The target is a cytochrome c-type biogenesis protein H Ig-like domain-containing protein from Betaproteobacteria.

Target sequence: MRGSDKAAANAAVTGTVALGALAGKAPAPRDTVFIFARAVQGPRMPLAVLKRQGRDLPVTFTLDDTLALSPANRLSAHSEVMLEARISPGGTAMPHAGDLFGQAGPVALGSSDVWIVIDRTAP

Starting nanobody, numbered sequentially along the chain: EVQLVESGGGLVQAGGSLRLSCVASGIIDDDDILAWYRQPPGNERDWVATIFSDLTRYADSVKGRFTVSRDNAKNTLYLQMNSLEPEDTATYYCWDFFKNIWGQGTLVTVSS

Predicted structure:
């Protein structure tokens, strides 16, 4: 067994993003799906970010420090995180009113089988 | 394929200012995560600043002195460096997070 599995599991969050019934409409196949973790409290800069496409849904993800935007703001520094998935038709990270999104959390670092259901619209 | 090219480096006296540019050959926009790193002579590459949408973060050593920004219409990332110190001497690189692409660097030398 490679190293301690508890260390690897504790450094990551794994799960699936799926469309929910309230989405009403499917994203276009090339729409961007951002999947990110944020601190429960603190800076708004995400701790880790993935990009997927609408065609990939439902899609599995693993968020860990290899996806950190900076060394100062890493997922592994937190015991719990908030998760979000957002569909961006224009491919922009800036939220727009009406964008579809879903959230999960707080979830413990090391959680697996977390579901993020895209079932809301951004105000 | 996107390429990144830094410019604006040079020799500057301590207390001075420089503005670095990083021009992308492809389109950049708010969903890109862009960063500046620097490599002092004989040392490892150190993180300086990251920009993502309207969010920015800075290394403690540069907070209040450096400002990262971008102009998406020009496909350009900037680093405004004020109150420069000799310890800021380094080759400065821009980096695109999702593409994992680095520029070739621009040298900044701060004399005392």
């Amino acid at each position: 067994m490679r190293g301690s599995d508890k260390a690897a599991a504790n450094a990551a969050v794994t799960g699936t993003v799926a469309l929910g019934a309230l989405a009403g409409k499917a994203p276009a196949p090339r729409d961007t799906v951002f999947i990110f973790a944020r601190a429960v409290q603190g800076p708004r800069m995400p701790l880790a970010v993935l990009k997927r496409q609408g065609r990939d849904l439902p899609v599995t993800f693993t968020l860990d420090d290899t996806l950190a935007l900076s060394p100062a703001n890493r997922l592994s520094a937190h015991s719990e995180v908030m998760l979000e998935a957002r569909i961006s038709p224009g491919g922009t990270a800036m939220p727009h009113a009406g964008d579809l999104f879903g959230q999960a959390g707080p979830v413990a670092l090391g959680s697996s089988d977390v579901w993020i259901v895209i079932d809301r619209t951004a105000p | 394929e996107v390429q990144l090219v830094e410019s604006g480096g040079g020799l500057v006296q301590a207390g001075g200012s420089l503005r670095l540019s990083c021009v992308a050959s492809g389109i950049i926009d708010d969903d890109d995560i862009l960063a500046w790193y620097r490599q002092p002579p004989g040392n490892e590459r150190d993180w300086v600043a990251t920009i993502f949408s309207d969010l920015t973060r800075y290394a403690d050593s540069v907070k209040g002195r450096f400002t990262v920004s971008r102009d998406n219409a020009k496909n350009t990332l900037y680093l405004q460096m004020n109150s420069l110190e000799p310890e800021d001497t380094a080759t400065y690189y821009c980096w695109d997070f999702f593409k994992n692409i680095w520029g070739q660097g621009t040298l900044v030398t701060v004399s005392s």

Every structure and outcome here is a computed view of the interface, with nothing measured in a lab.

## Mutant 1: positions 55 and 57

The change is L55I with R57F, and the predicted verdict is strongly destabilizing for binding. In the starting design, the binder's CDR2 residue Leu55 lies against target Arg44 and Met45, and its Arg57 also meets Met45. The mutant has no reliable pose, so new contacts cannot be read. Isoleucine branches closer to the backbone and phenylalanine is rigid, so either may fit this target loop poorly. The start remains the running best.

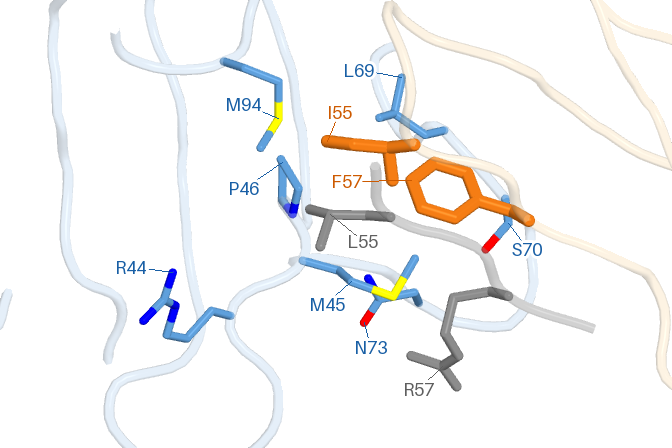
L55I and R57F near target Arg44, Met45 and Pro46, with old side chains gray, new ones orange and target residues blue. The close-ups each come from a single predicted structure, whose polar contacts are dashed; the text goes by what most predictions agree on, which may be fewer bonds.

## Mutant 2: positions 33 and 53

I33L with S53N is predicted to destabilize the complex severely. Binder Ile33, in CDR1, rests on target Val49 and Leu69, while Ser53 in CDR2 only grazes target Met94. No dependable pose emerges. Leucine is as hydrophobic as isoleucine, so if position 33 is responsible, shape is the likely reason.

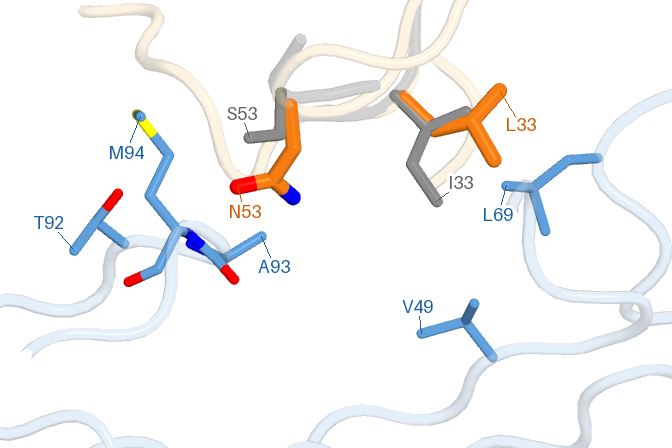
I33L and S53N near target Val49, Leu69 and Met94, overlaid on the earlier pose.

## Mutant 3: positions 32, 53 and 98

Modelled with D32S, S53D and F98W, binding suffers. Binder Asp32 has no steady partner, while Phe98 in CDR3 covers target Val49 and Lys51. A charge at binder position 53, beside the greasy target Met94, could be costly, but the mutant's pose is too uncertain to separate the swaps.

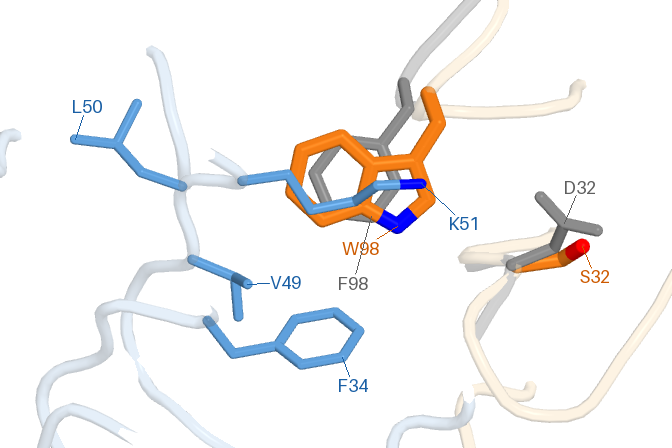
F98W and D32S near target Val49, Leu50 and Lys51, overlaid on the earlier pose.

## Mutant 4: positions 31, 97 and 98

Together, D31N, F97Y and F98L are predicted to be very unfavorable for binding. Binder Asp31 sits against target Phe34 and the Gly91 to Ala93 loop, and binder Phe97 meets target Leu67. The mutant cannot be placed with confidence. One possibility is that leucine at 98 covers the target's Val49 strand less well than a flat ring does.

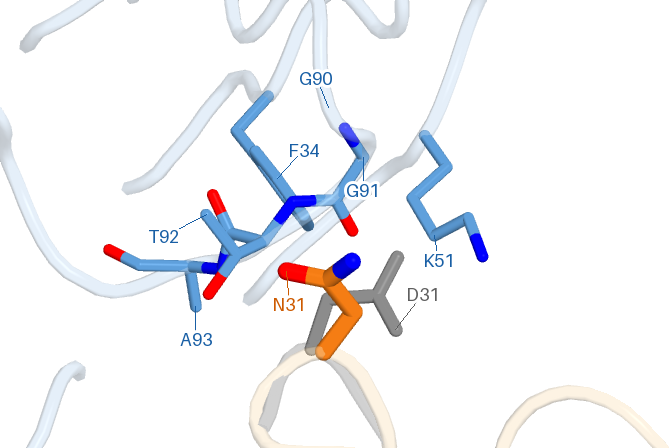
D31N near target Phe34, Gly91, Thr92 and Ala93, overlaid on the earlier pose.

## Mutant 5: positions 31 and 98

For D31S with F98T, the computed verdict is strongly destabilizing for binding. Both swaps shrink binder side chains that touch the target, one at its Phe34 and the other at its Val49 and Lys51. Again no trustworthy pose forms, plausibly because too little contact surface remains.

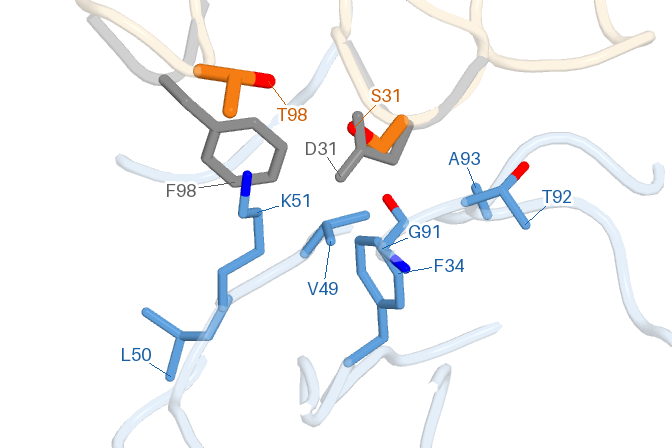
D31S and F98T near target Phe34, Val49 and Lys51, overlaid on the earlier pose.

## Mutant 6: positions 29 and 97

D29N with F97Y is predicted to stabilize the complex. Binder position 29 has no steady contact before or after. Tyr97 keeps the ring against target Leu67, adds contact with Leu69, and hydrogen bonds to the backbone of Val49 and Leu67. Elsewhere, binder Arg57 gains target Pro43 and binder Phe52 loses target Leu69.

Tyrosine's hydroxyl lets a ring on a hydrophobic patch also engage exposed backbone. That is the visible gain, though removing the charge at 29 may contribute. This mutant becomes the running best.

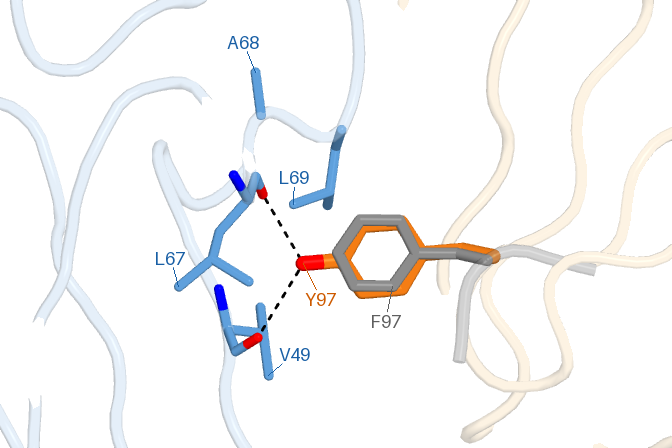
F97Y near target Val49, Leu67 and Leu69.

## Mutant 7: positions 30 and 97

In the prediction, D30N with Y97L hurts binding. Binder Leu97 loses the hydrogen bonds and only skims target Leu67, Ala68 and Leu69. Position 30 trades a faint contact with target Met94 for equally faint ones near Gly91. Binder Phe52 regains target Leu69 but loses Met45. Hydrophobicity alone seems insufficient at 97, where leucine lacks a ring's reach.

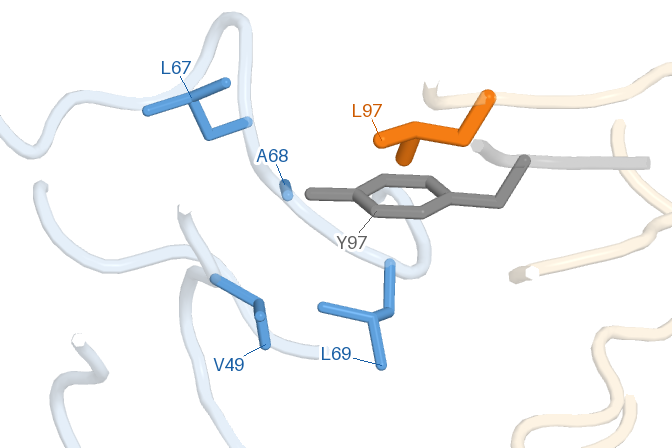
Y97L near target Leu67, Ala68 and Leu69.

## Mutant 8: positions 31 and 97

D31K with Y97V is expected to be highly unfavorable for binding, and it yields no reliable pose. Valine is probably too short to replace binder Tyr97 against target Leu67 and Leu69. Lysine reverses the charge at binder position 31, which lies against target Thr92 and Ala93, and may add a penalty.

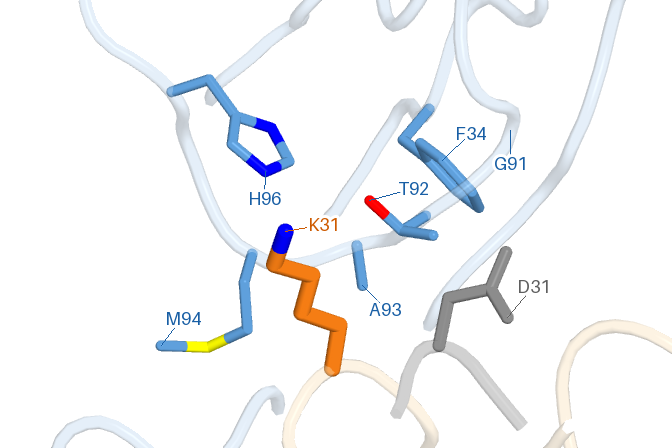
D31K near target Phe34, Thr92 and Ala93.

## Mutant 9: positions 55, 57 and 97

The swaps are L55F, R57I and Y97N, and the predicted verdict is severely destabilizing for binding. They disturb two sites at once: CDR2's hold on target Pro43 to Met45, and CDR3's on target Leu67 and Leu69. Asparagine can hydrogen bond but offers little hydrophobic surface. With the pose unresolved, the blame cannot be divided.

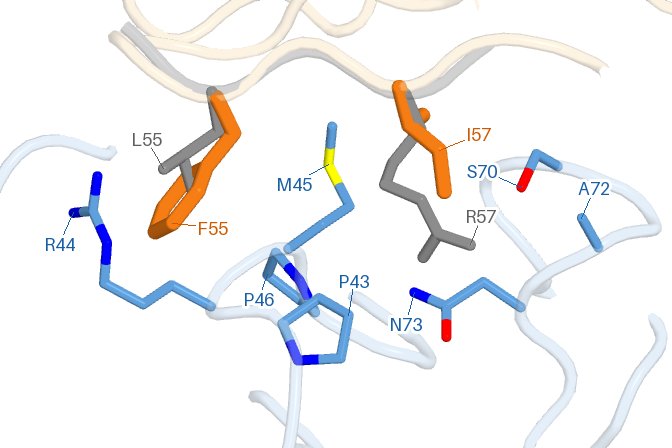
L55F and R57I near target Pro43, Arg44 and Met45, overlaid on the earlier pose.

## Mutant 10: positions 97 and 98

Y97F with F98W is computed to destabilize the complex greatly. The binder shifts on the target. Its Phe97 gives up the hydrogen bonds and Leu67, merely brushing target Val49 and Lys51. Its Trp98 reaches target Phe34, Val49 and Ala93, with a backbone hydrogen bond to Lys51.

Meanwhile binder Asp31 loses target Thr92, and framework Trp47 loses target Ala72. The loss may reflect this rearrangement more than either side chain itself, so judge a new contact alongside what moves elsewhere.

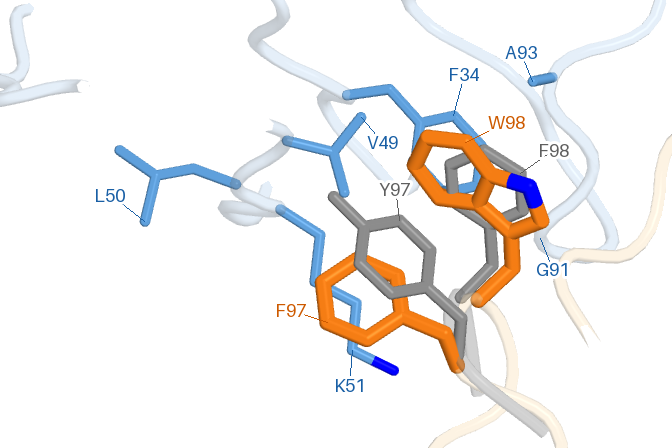
F98W and Y97F near target Phe34, Val49 and Lys51, with the old binder overlaid on the new pose.

## Mutant 11: positions 57 and 95

Binding is modelled for R57Y with W95F, and the pair hurts it badly. Binder Arg57 lies along target Pro43 and Met45, whereas Trp95 in CDR3 only just reaches target Leu69. No convincing pose results. A stiff ring at 57 may crowd the target loop, or Trp95 may support the binder's own structure.

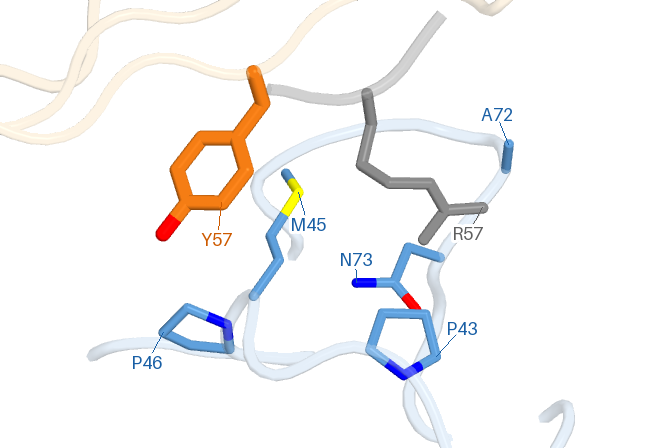
R57Y near target Pro43, Met45 and Pro46.

## Mutant 12: positions 57 and 98

R57A with F98W is predicted to be favorable for binding. Binder Trp98 keeps target Val49 and Lys51 and adds Leu50, spreading its larger ring along the strand. Ala57 retains only slight contact with target Met45, while binder Phe52 regains target Leu69 and binder Asp54 meets target Met94.

F98W also appears in mutants 3 and 10, so its companions evidently matter. Here, trimming position 57 may let CDR2 settle. Both swaps enter the running best.

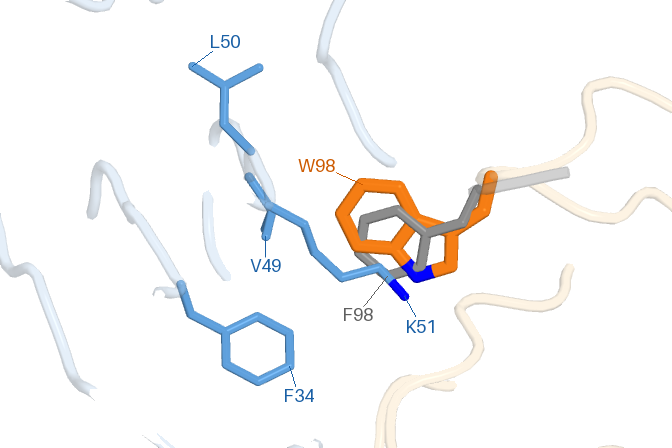
F98W near target Val49, Leu50 and Lys51.

## Mutant 13: positions 31 and 97

For D31N with Y97H, the predicted verdict is destabilizing for binding. In the running best, binder Asp31 forms a salt bridge with target Lys51. Asn31 gives that up, keeps target Phe34, and hydrogen bonds to Ser88 and the Ala93 backbone. Binder His97 holds target Leu67 but loses Leu69 and tyrosine's hydrogen bonds. The smaller, more polar ring may suit this patch less well, and the new bonds at 31 do not make up the difference.

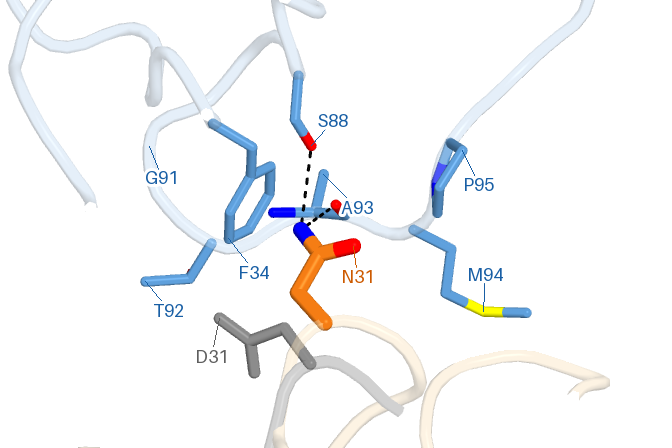
D31N near target Phe34, Ser88 and Ala93.

## Mutant 14: positions 33, 55 and 97

I33V, L55K and Y97G are predicted to destabilize the complex sharply, leaving no dependable pose. Valine shortens the binder's reach toward target Val49 and Leu69, lysine puts a positive charge beside target Arg44, and glycine removes the ring from target Leu67. Any of these could explain the result.

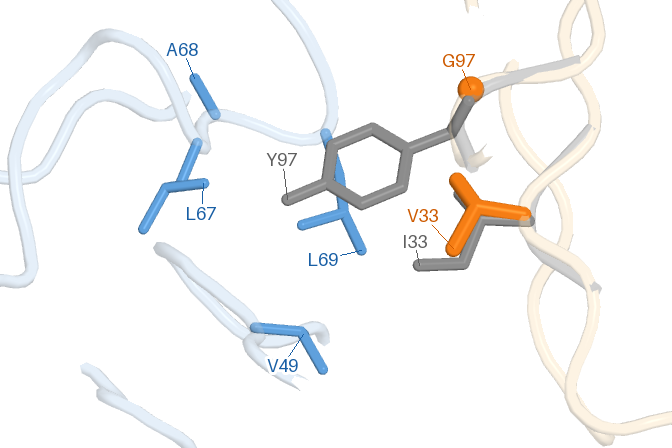
Y97G and I33V near target Val49, Leu67 and Leu69, overlaid on the earlier pose.

## Mutant 15: positions 53, 54 and 97

Modelled together, S53V, D54T and Y97F help binding. Binder Val53 keeps target Met94 and adds Ala93, while Thr54 eases away from Met94. Phe97 holds target Leu67 without hydrogen bonds. Binder Trp98 gains target Phe34, as binder Asp31 loses both Phe34 and its salt bridge.

A less polar CDR2 beside the target's methionine is a plausible source of the gain. Tyrosine's hydrogen bonds are evidently dispensable in this setting. All three swaps pass into the running best.

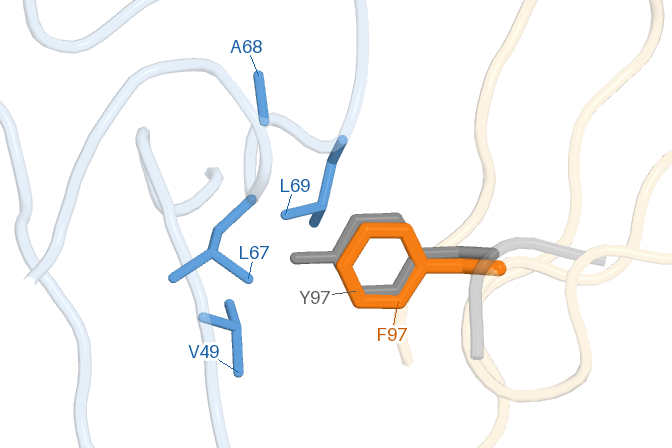
Y97F near target Val49, Leu67 and Leu69.

## Mutant 16: positions 31 and 32

D31N with D32S is predicted to be unfavorable for binding. Neither binder aspartate has a steady contact in the running best. Asn31 gains target Phe34 and Thr92 and a hydrogen bond to the Gly91 backbone, while Ser32 remains unengaged. The contacts do not explain the loss.

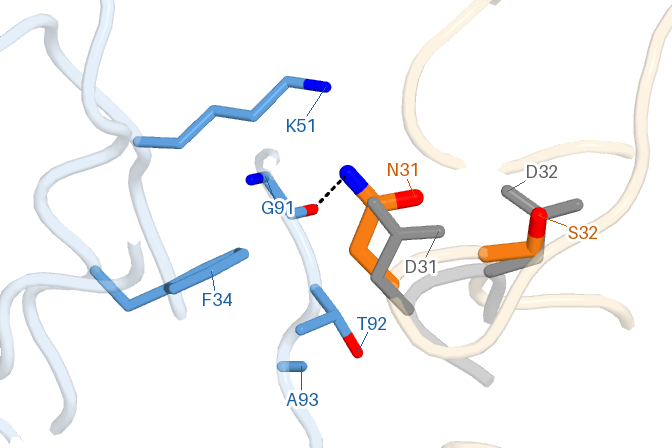
D31N and D32S near target Phe34, Gly91 and Thr92.

## Mutant 17: positions 30 and 55

The change is D30S with L55Y, and the computed verdict is destabilizing for binding. Binder Ser30 gains a hydrogen bond to target Thr92. Tyr55 keeps target Arg44 and Met45, adds Pro46 and hydrogen bonds to Arg38. The salt bridge from binder Asp31 to target Lys51 returns, but binder Trp98 loses target Phe34. That lost aromatic contact may matter, though the contacts give no clear explanation. Exposed polar bonds often add little because they replace bonds to water.

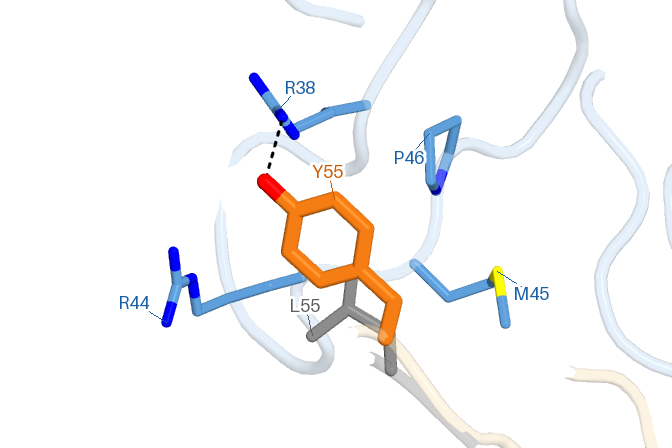
L55Y near target Arg38, Arg44, Met45 and Pro46.

## Mutant 18: positions 31 and 56

D31V with T56I is predicted to stabilize the complex. Where binder Asp31 has no steady contact, Val31 nestles against target Phe34, Thr92 and Ala93. Position 56 only grazes target Met45 either way. Binder Asn29 gains target Thr92, while binder Phe52 and Val53 lose target Ala93.

Valine can occupy this largely nonpolar spot without the cost of stripping water from a polar group. It is the likelier contributor, although the swaps are not tested apart. This mutant becomes the running best.

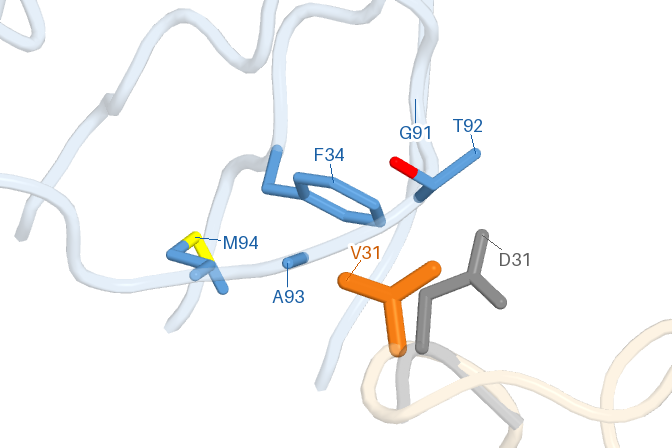
D31V near target Phe34, Thr92 and Ala93.

## Mutant 19: positions 52 and 98

In the model, F52I with W98Y hurts binding severely, and no reliable pose remains. Binder Phe52 spans target Met45, Pro46, Leu69 and Met94, while Trp98 covers target Phe34 and Val49 to Lys51. Shrinking both probably loosens two broad anchors at once.

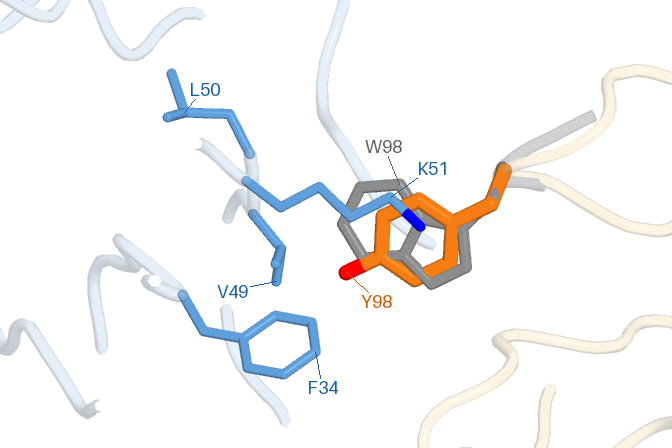
W98Y near target Phe34, Val49, Leu50 and Lys51, overlaid on the earlier pose.

## What the predictions favor

The best design overall is mutant 18, whose interface is confidently modelled and whose predicted binding is far better than the start's. It carries D29N, D31V, S53V, D54T, T56I, R57A and F98W, with position 97 back at phenylalanine.

Its sequence: EVQLVESGGGLVQAGGSLRLSCVASGIINDVDILAWYRQPPGNERDWVATIFVTLIAYADSVKGRFTVSRDNAKNTLYLQMNSLEPEDTATYYCWDFWKNIWGQGTLVTVSS

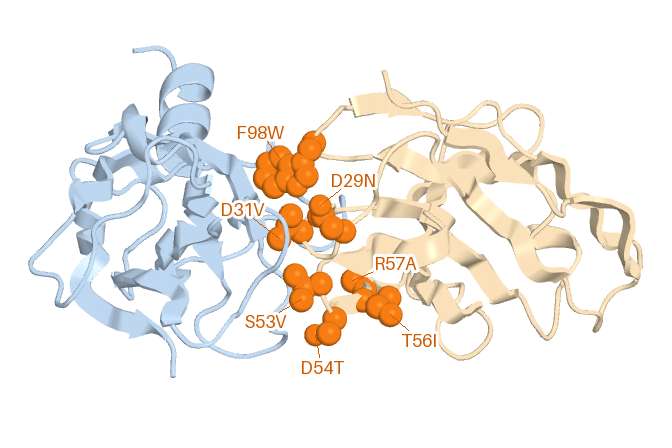
The whole final complex, with the target pale blue, the binder pale orange and side chains that differ from the start as orange spheres.

The predictions favor a mostly hydrophobic binder face built around aromatic rings. Binder position 98 does best as tryptophan across the target's Phe34 and Val49 to Lys51 strands, given suitable companions. Position 97 takes phenylalanine or tyrosine against target Leu67, and binder Phe52 bridges target Met45, Pro46, Leu69 and Met94.

Around these rings, the binder's aliphatic residues fill in: Val31 by target Phe34, Thr92 and Ala93, Ile33 by Leu69, Val53 by Met94, and Leu55 by Arg44 and Met45. Alanine suffices at 57. Two binder residues are never varied but persist at the interface: Trp47 lies on target Ser70 to Ala72, and Thr50 hydrogen bonds to the target's Leu69 backbone.

The predictions disfavor shrinking the binder's rings at 52, 97 or 98, replacing Ile33 or Leu55, and putting rings or isoleucine at 57. They also disfavor asparagine, serine or lysine at 31, and asparagine or aspartate at 53. Every mutant combines swaps, so these are tendencies. Across them, close nonpolar fit is a better guide to predicted binding than added hydrogen bonds or salt bridges.